Single and paired replacements in a minibinder against an SCO family protein

The target was an SCO family protein from Pseudomonadota, possibly just one domain of it: MTSQDNQPVNLADYRGKVVAVTFIYASCTDTCPILTALMVKVQQDLGSAFGSKIDFISITVDPERGTPDVLRQYAENFDLDLSGWAFLTGSPAAIHDVTQRYGVFVRKTATGDVDHTFLTSLIDANGSMRVQYLGYGFDPDEFRSDLLGLADE

The starting binder: RIIVTPEKMDALIAELKKSMTPNKAKIRWESPNIIELRLNDGNWIPVQAEDGELMLEFVQRFAYAVSQ

In silico complex, binder last:
Amino acid sequence: MTSQDNQPVNLADYRGKVVAVTFIYASCTDTCPILTALMVKVQQDLGSAFGSKIDFISITVDPERGTPDVLRQYAENFDLDLSGWAFLTGSPAAIHDVTQRYGVFVRKTATGDVDHTFLTSLIDANGSMRVQYLGYGFDPDEFRSDLLGLADE
Amino acid sequence: RIIVTPEKMDALIAELKKSMTPNKAKIRWESPNIIELRLNDGNWIPVQAEDGELMLEFVQRFAYAVSQ
């Protein structure tokens, strides 16, 4: 996959860190911004653990419209730290493979909007999926606590 | 304890969705075919499937249903 800075990114490269993986699309106006803002709050609350022990990954479910520049613009709409947070795109085949592995369905609606599963996955330092939050209304303090707990294993 | 089978999947998902408020559920993975599921702020409920493929299908469909 390719980051918002046009750099190649492989999820296997995150071994040794706890990773929160979520799925977005750049034209999402309500629910994706709510989830991203929650993650920004958690990023700030993690302090020095963020970017060292814990990284965030947001993956576009619509790679044909979600180019690196589009994802960079999406990220720039938030006050966030990109040093430990990658916004990823890739080929349609690569995105399909990763959505299947994480249990994310993607559906294009009749109006051209993208409907997809809201799923945030916590991956431990060994690359094992440990926790999944369904939806976007989960507690940021619980999210932070789970990340720190996995990081301290 | 909840047992996931191919025959019961649609009914199980519909029943679980009725028991929750929108967009708030959590999963802890114990193994590829065993999870714990929490609806809202309720208790953890063990869920088991015959294999990991069936469990992944359940999680995919349930997560999509609660994202609506």
């Amino acid at each position: 996959m390719t980051s918002q800075d046009n750099q190649p990114v492989n999820l296997a490269d995150y071994r040794g860190k706890v990773v929160a993986v979520t799925f977005i699309y750049a034209s999402c106006t309500d629910t994706c911004p709510i989830l991203t803002a929650l993650m920004v709050k958690v990023q700030q609350d993690l302090g020095s653990a963020f970017g060292s022990k814990i990284d965030f990954i947001s993956i576009t479910v619509d790679p044909e419209r979600g180019t690196p520049d589009v994802l960079r613009q999406y990220a720039e709409n938030f006050d966030l730290d990109l040093s430990g947070w990658a916004f990823l795109t890739g080929s349609p085949a690569a995105i399909h493979d990763v959505t299947q592995r994480y249990g994310v369905f993607v559906r294009k609606t009749a109006t051209g909007d993208v409907d997809h599963t809201f799923l945030t996955s916590l991956i431990d330092a060994n690359g094992s999926m440990r926790v999944q939050y369904l939806g976007y209304g989960f507690d940021p303090d619980e999210f932070r606590s789970d990340l720190l707990g996995l990081a301290d294993e | 304890r909840i047992i996931v089978t191919p025959e019961k999947m649609d009914a199980l998902i519909a029943e679980l969705k009725k028991s929750m408020t929108p967009n708030k559920a959590k999963i802890r993975w114990e193994s590829p075919n065993i999870i714990e599921l929490r609806l809202n702020d309720g208790n953890w409920i063990p869920v088991q499937a015959e294999d990991g493929e069936l469990m992944l299908e359940f999680v995919q469909r349930f997560a999509y249903a609660v994202s609506q």

All structures and effects described here came from structure prediction, not measurement, and may not reflect real binding.

The first variant, p.Gln60Glu with p.Ser67Tyr, showed a predicted gain in affinity. Both positions lay in the binder's second helix. Gln60 had hydrogen-bonded to the backbone of target Gln100; Glu60 gave that up, stayed against target Gly103 and reached Phe105. Tyr67 traded serine's hydrogen bond to the backbone of target Phe118 for close contact with that residue, and binder Ala63 settled against target Thr117 and Leu119. The helix may have fitted more snugly, though neither replacement could be credited alone. This became the working design.

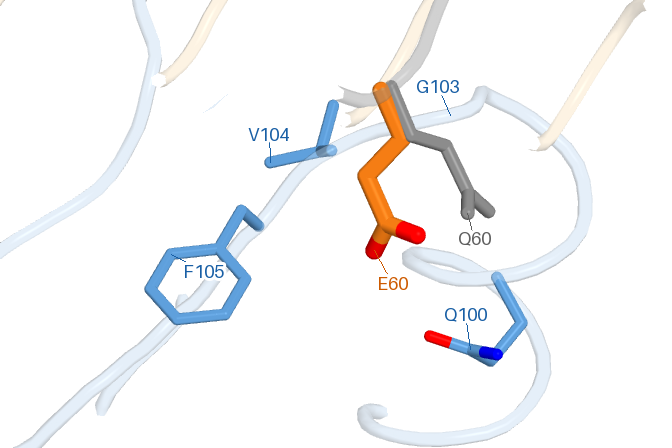
p.Gln60Glu near target Gln100, Gly103 and Phe105, with the old side chain gray, the new one orange and target residues blue. Here and below, any dashes link polar atoms that lie close in one sampled model; the text goes by what most predictions agree on, which may be fewer bonds.

Introducing p.Gly52Ser was predicted to lower binding. Neither residue at this second-helix position made lasting contact with the target, so the contacts offered no explanation. Glycine was retained.

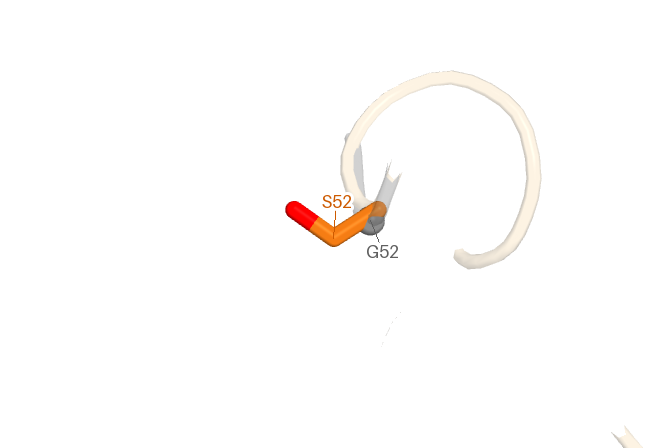
p.Gly52Ser, with no target residue close enough to draw.

With p.Trp29Phe engineered in, the modelled binder was a looser partner. In the binder's second strand, Trp29 lay against target Met129, Arg130 and Gln132, bonded backbone to backbone with Arg130 and hydrogen-bonded to Gln132. Phenylalanine kept all but the last, as expected of a ring without an NH donor. Some second-helix contacts also slipped, so tryptophan's size and polar group probably both helped. It stayed.

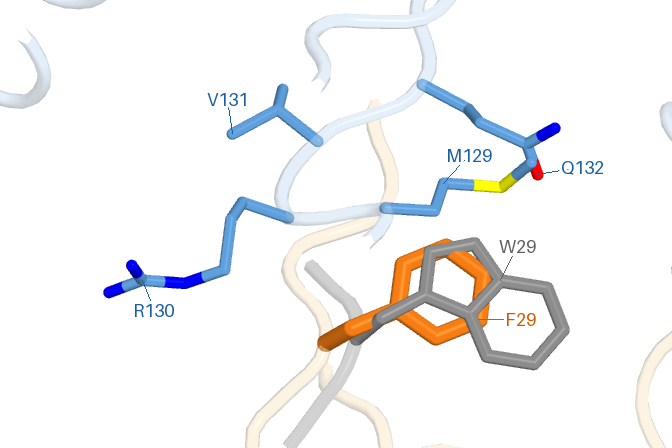
p.Trp29Phe beside target Met129, Arg130 and Gln132.

p.Tyr64Gln weakened predicted binding and was dropped. From the second helix, Tyr64 had rested against target Phe105 and Thr117 and hydrogen-bonded to Arg107. Glutamine kept only Phe105, suggesting that this spot needed a broad ring with a polar tip.

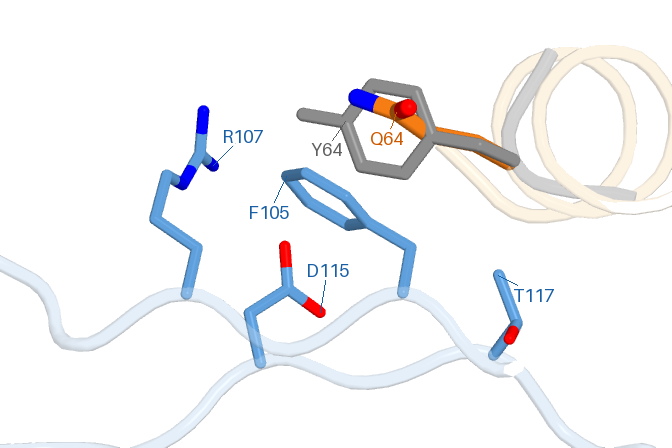
p.Tyr64Gln among target Phe105, Arg107 and Thr117.

With p.Ala25Lys and p.Lys26Tyr applied together, binding was predicted to be greatly reduced. Lys26, in the second strand, had lain along target Val131 and Tyr133 and formed salt bridges with Glu142 and Asp146. Lys25, in the preceding loop, took over much of that role but missed Glu142, and gave up alanine's contact and backbone bond with target Leu134. Tyr26 turned toward target Gln132 and Leu134. The segment seemed to have slid by one residue, perhaps to keep a lysine near the acidic patch. Neither replacement was kept.

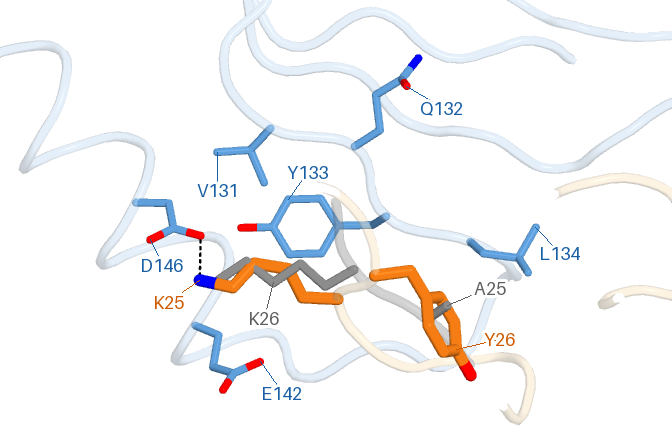
p.Ala25Lys and p.Lys26Tyr near target Val131, Tyr133, Leu134, Glu142 and Asp146.

The variant p.Lys26Leu showed a large computed loss in affinity. Uncharged leucine touched only target Tyr133. Binder Arg28 picked up target Val131 and the salt bridges to Glu142 and Asp146, but apparently could not compensate. The patch seemed to want a long, positive side chain arriving specifically from position 26, so lysine remained.

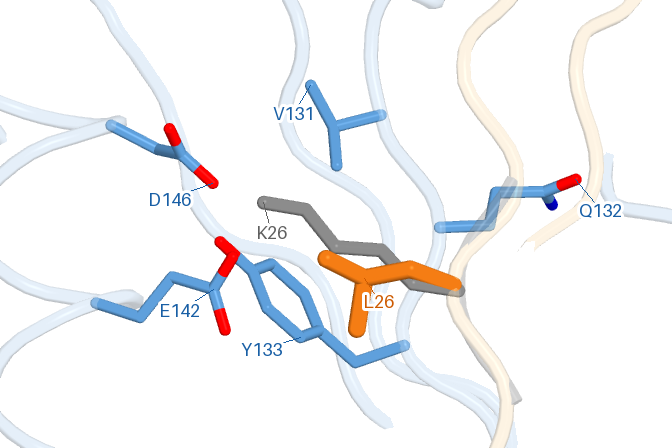
p.Lys26Leu facing target Val131, Tyr133, Glu142 and Asp146.

Introducing p.Leu39Asp was predicted to raise binding. This third-strand position had no stable target contact before or after. However, binder Asn23 gained hydrogen bonds to the backbone of target Leu134, Tyr136 and Gly137, while Ala25 lost its backbone bond to Leu134. The benefit was presumably indirect, perhaps a repositioning of that binder loop, although the same Asn23 bonds had appeared in the unsuccessful Lys25/Tyr26 variant. Asp39 joined the working design.

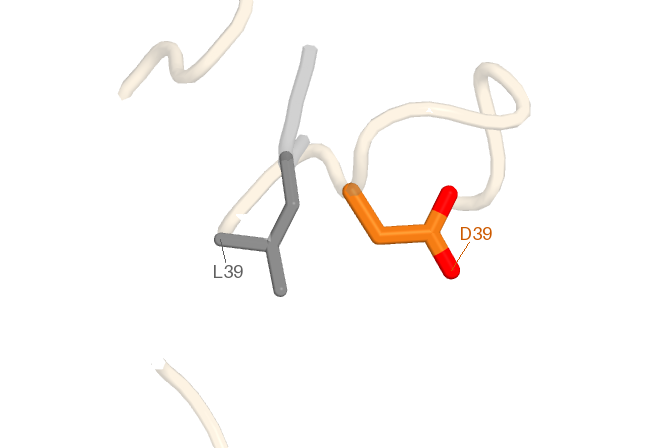
p.Leu39Asp, with no target residue within drawing range.

With p.Trp29Glu engineered in, the binder was predicted to be a far looser partner. No reliable bound arrangement emerged, so there were no new contacts to compare. A small, charged side chain probably could not replace the ring's coverage of target Met129, Arg130 and Gln132. Tryptophan stayed.

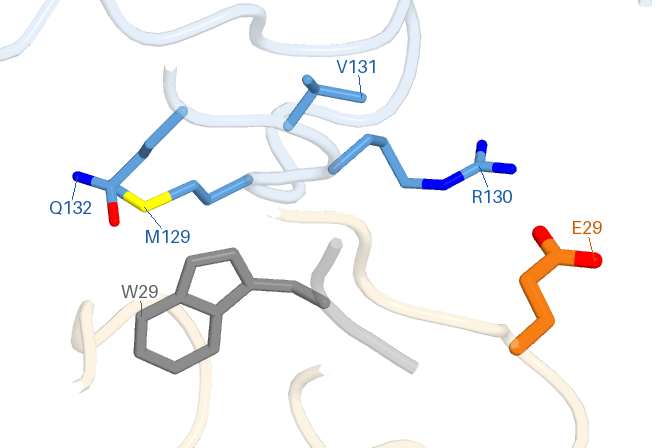
p.Trp29Glu laid onto the earlier design's pose, beside target Met129, Arg130 and Gln132.

p.Glu60Asp weakened modelled binding and was discarded. Aspartate kept the negative charge and still touched target Gly103 and Phe105, but binder Tyr67 lost target Thr117 and its bond to the Phe118 backbone. The shorter side chain may have seated the helix differently, though the local contacts did not show why binding should suffer.

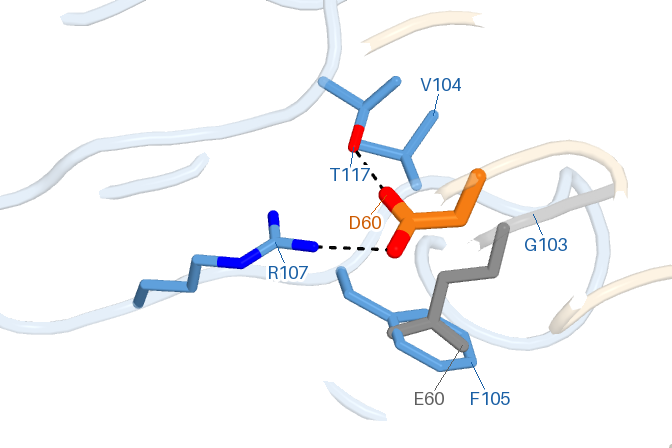
p.Glu60Asp near target Gly103, Phe105 and Arg107.

With p.Lys26Tyr and p.Val59Ala applied, expected binding was greatly reduced. Tyr26 met target Tyr133, Phe138 and Glu142, and hydrogen-bonded to Glu142 and the Asp139 backbone, but the salt bridges were gone. In the second helix, Val59 had grazed target Gly103, Leu119 and Gln132, whereas alanine held no lasting contact. The effects could not be separated, but the result fitted the other losses on removing Lys26. Both replacements were rejected.

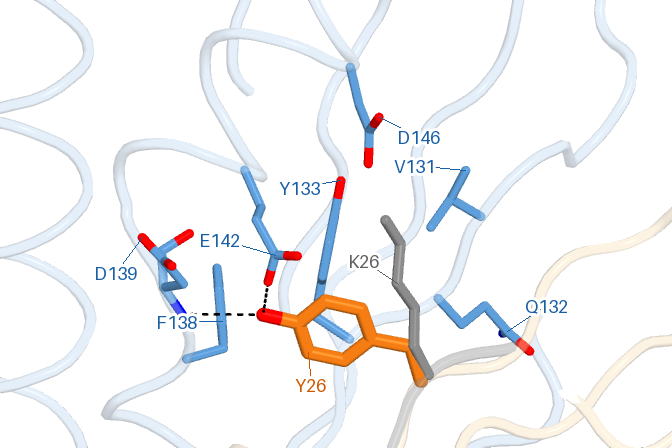
p.Lys26Tyr among target Tyr133, Phe138, Asp139, Glu142 and Asp146.

The variant p.Arg28Gln showed essentially no change in predicted affinity and was not adopted. Arg28, in the second strand, only brushed target Arg130, and glutamine brushed Arg130 and Val131. With Lys26 serving the acidic patch, this charge appeared dispensable.

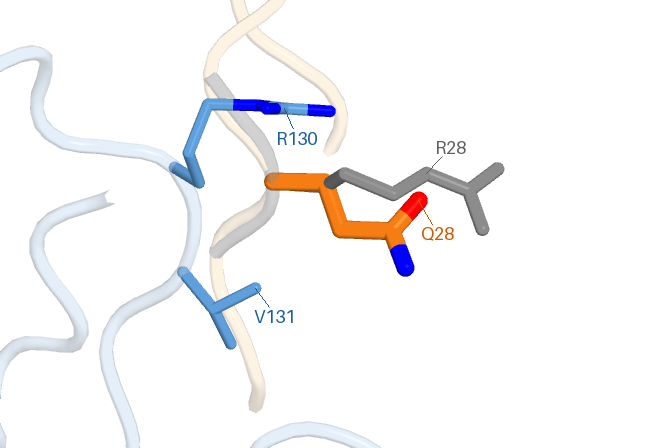
p.Arg28Gln near target Arg130 and Val131.

Introducing p.Pro22Phe was expected to leave binding about intact. This loop proline had scarcely reached target Leu134, while phenylalanine lay against target Phe118, Gly135 and Tyr136. Binder Tyr67 meanwhile lost its bonds to the Phe118 and Gly135 backbone, so the rings may have competed for the same surface. Proline was kept.

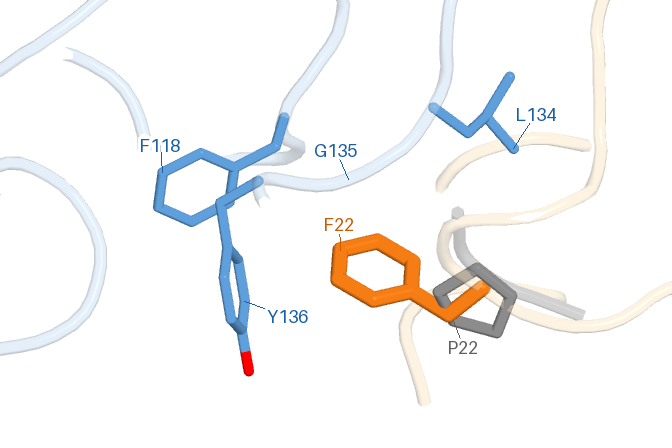
p.Pro22Phe beside target Phe118, Gly135 and Tyr136.

With p.Arg28His engineered in, the modelled binder was a largely unchanged partner. Histidine exchanged the faint contact with target Arg130 for a firmer one with Val131, which evidently added little. It was not carried forward.

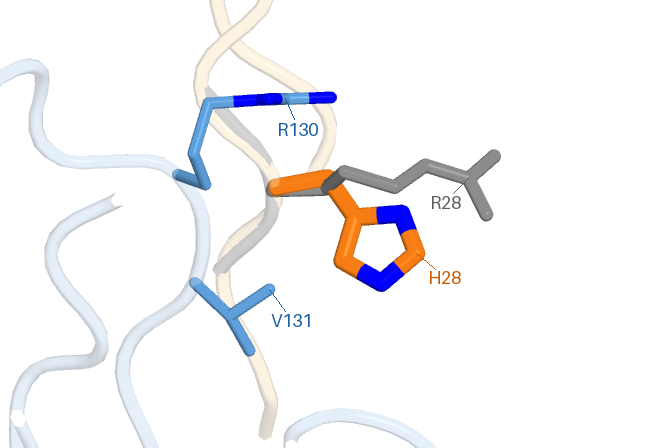
p.Arg28His next to target Arg130 and Val131.

p.Leu56Tyr weakened predicted binding. Leu56, in the second helix, had rested against target Arg101, whose long side chain offers a partly nonpolar surface. Tyrosine hardly reached it, perhaps because the rigid ring could not fit as closely. Leucine stayed.

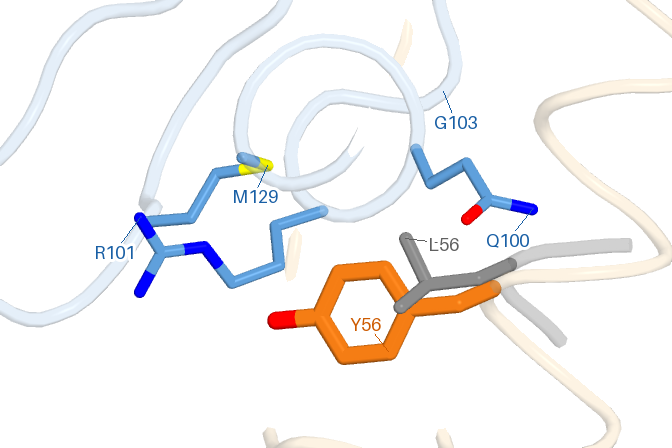
p.Leu56Tyr near target Gln100, Arg101 and Met129.

With p.Arg28Ala applied, binding was predicted to be maintained, and the working design stood. Alanine, like arginine, only skimmed target Arg130, supporting the view that this side chain contributed little. All three replacements here also cost binder Tyr67 its bonds to the target backbone, without a clear penalty.

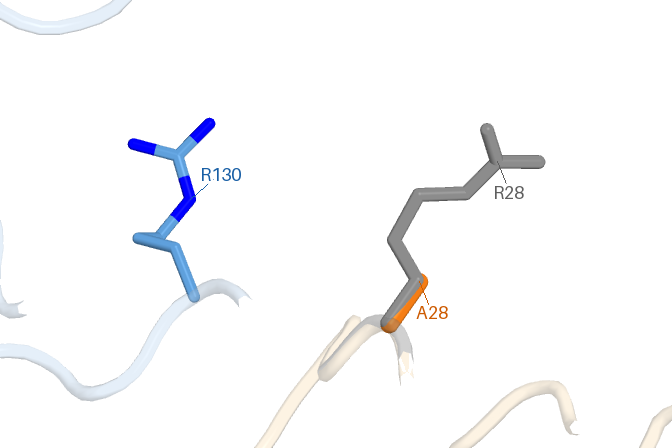
p.Arg28Ala near target Arg130.

The variant combining p.Ile27Val and p.Glu60Phe showed a computed loss in affinity. In the second strand, the shorter Val27 kept the backbone bond and contact with target Gln132 but no longer reached Leu134, which binder Ala25 also left. Phe60 touched target Gly103 and Phe105 as glutamate had, without the charge. Either the uncovered leucine or the change at position 60 could have been responsible, and neither replacement was kept.

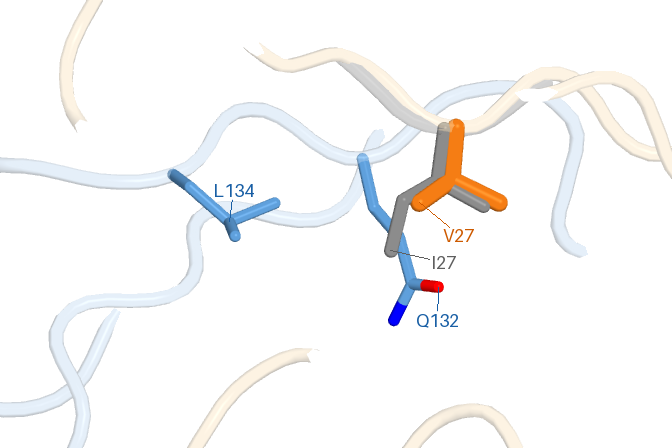
p.Ile27Val beside target Gln132 and Leu134.

Introducing p.Val66Ala was predicted to leave binding roughly intact. Val66, near the end of the second helix, had leaned on target Leu134, and alanine only just reached it. Other binder residues surrounding that leucine may have been enough. Valine remained.

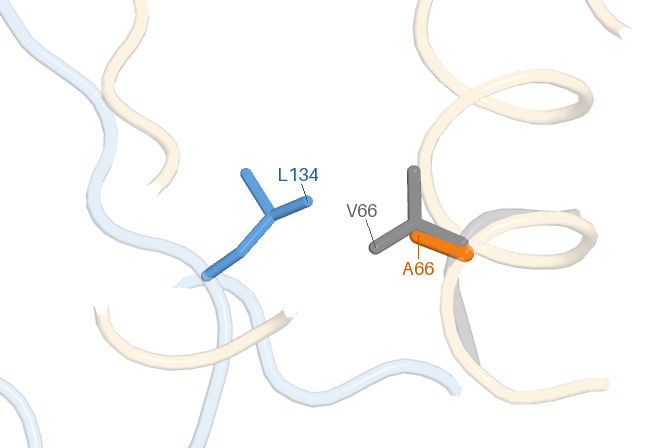
p.Val66Ala near target Leu134.

With p.Tyr67Glu engineered in, the modelled binder was a tighter partner. Glutamate lost tyrosine's close contact with target Gly135, but still touched Thr117 and Phe118 and hydrogen-bonded to the Phe118 and Gly135 backbone. No contact was added, so the reason was uncertain; a carboxylate may simply accept hydrogen bonds from backbone NH groups better than a hydroxyl does. Glu67 entered the working design.

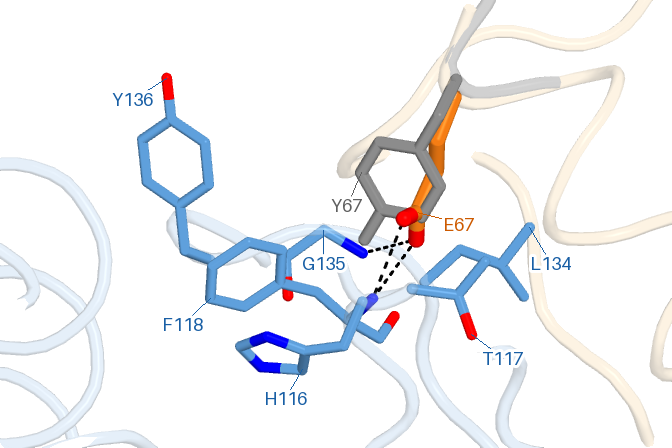
p.Tyr67Glu beside target Thr117, Phe118 and Gly135.

p.Ala25Met left predicted binding about unchanged and was not adopted. Both residues touched target Leu134 from the loop. Binder Ile27 lost that leucine, while Glu67 gained it but lost its Phe118 packing and Gly135 bond, so the extra bulk seemed only to redistribute contacts.

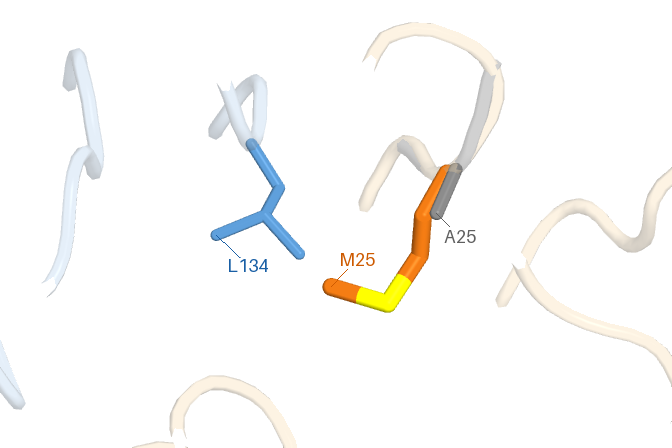
p.Ala25Met against target Leu134.

The best design overall carried p.Leu39Asp, p.Gln60Glu and p.Ser67Glu, the last reached by way of tyrosine. It was predicted to bind far better than the starting binder, with a confidently modelled interface: RIIVTPEKMDALIAELKKSMTPNKAKIRWESPNIIELRDNDGNWIPVQAEDGELMLEFVERFAYAVEQ

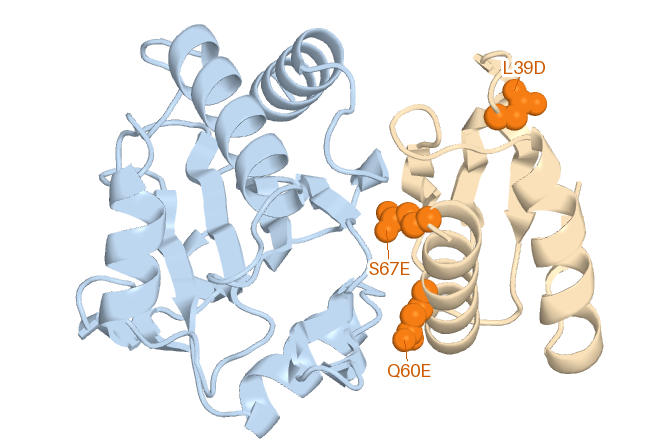
The final complex, with the target pale blue, the binder pale orange and side chains that differ from the start as orange spheres.

For this target, the predictions favored a binder strand paired with the backbone of target Arg130 and Gln132, anchored by two side chains. One was binder Lys26, long and positive, reaching across target Val131 and Tyr133 to Glu142 and Asp146, with binder Arg38 also meeting Glu142. The other was binder Trp29, a large ring able to hydrogen-bond to target Gln132. Nonpolar binder residues, including Ile27 and Ala63, covered target Leu134, while binder Asn23 bonded to the target backbone there and just beyond.

Along the binder's helix, the predictions favored Leu56 against target Arg101, Glu60 by Gly103 and Phe105, Tyr64 between Phe105 and Arg107, and Glu67 at the backbone of Phe118 and Gly135. Away from the interface they preferred binder Asp39 and Gly52, for unclear reasons. Binder positions 22, 25, 28 and 66 tolerated the single replacements tried, without benefit. The changes to avoid were, above all, removing the charge at 26 or the ring at 29, followed by phenylalanine at 29, glutamine at 64, aspartate at 60, tyrosine at 56 and serine at 52.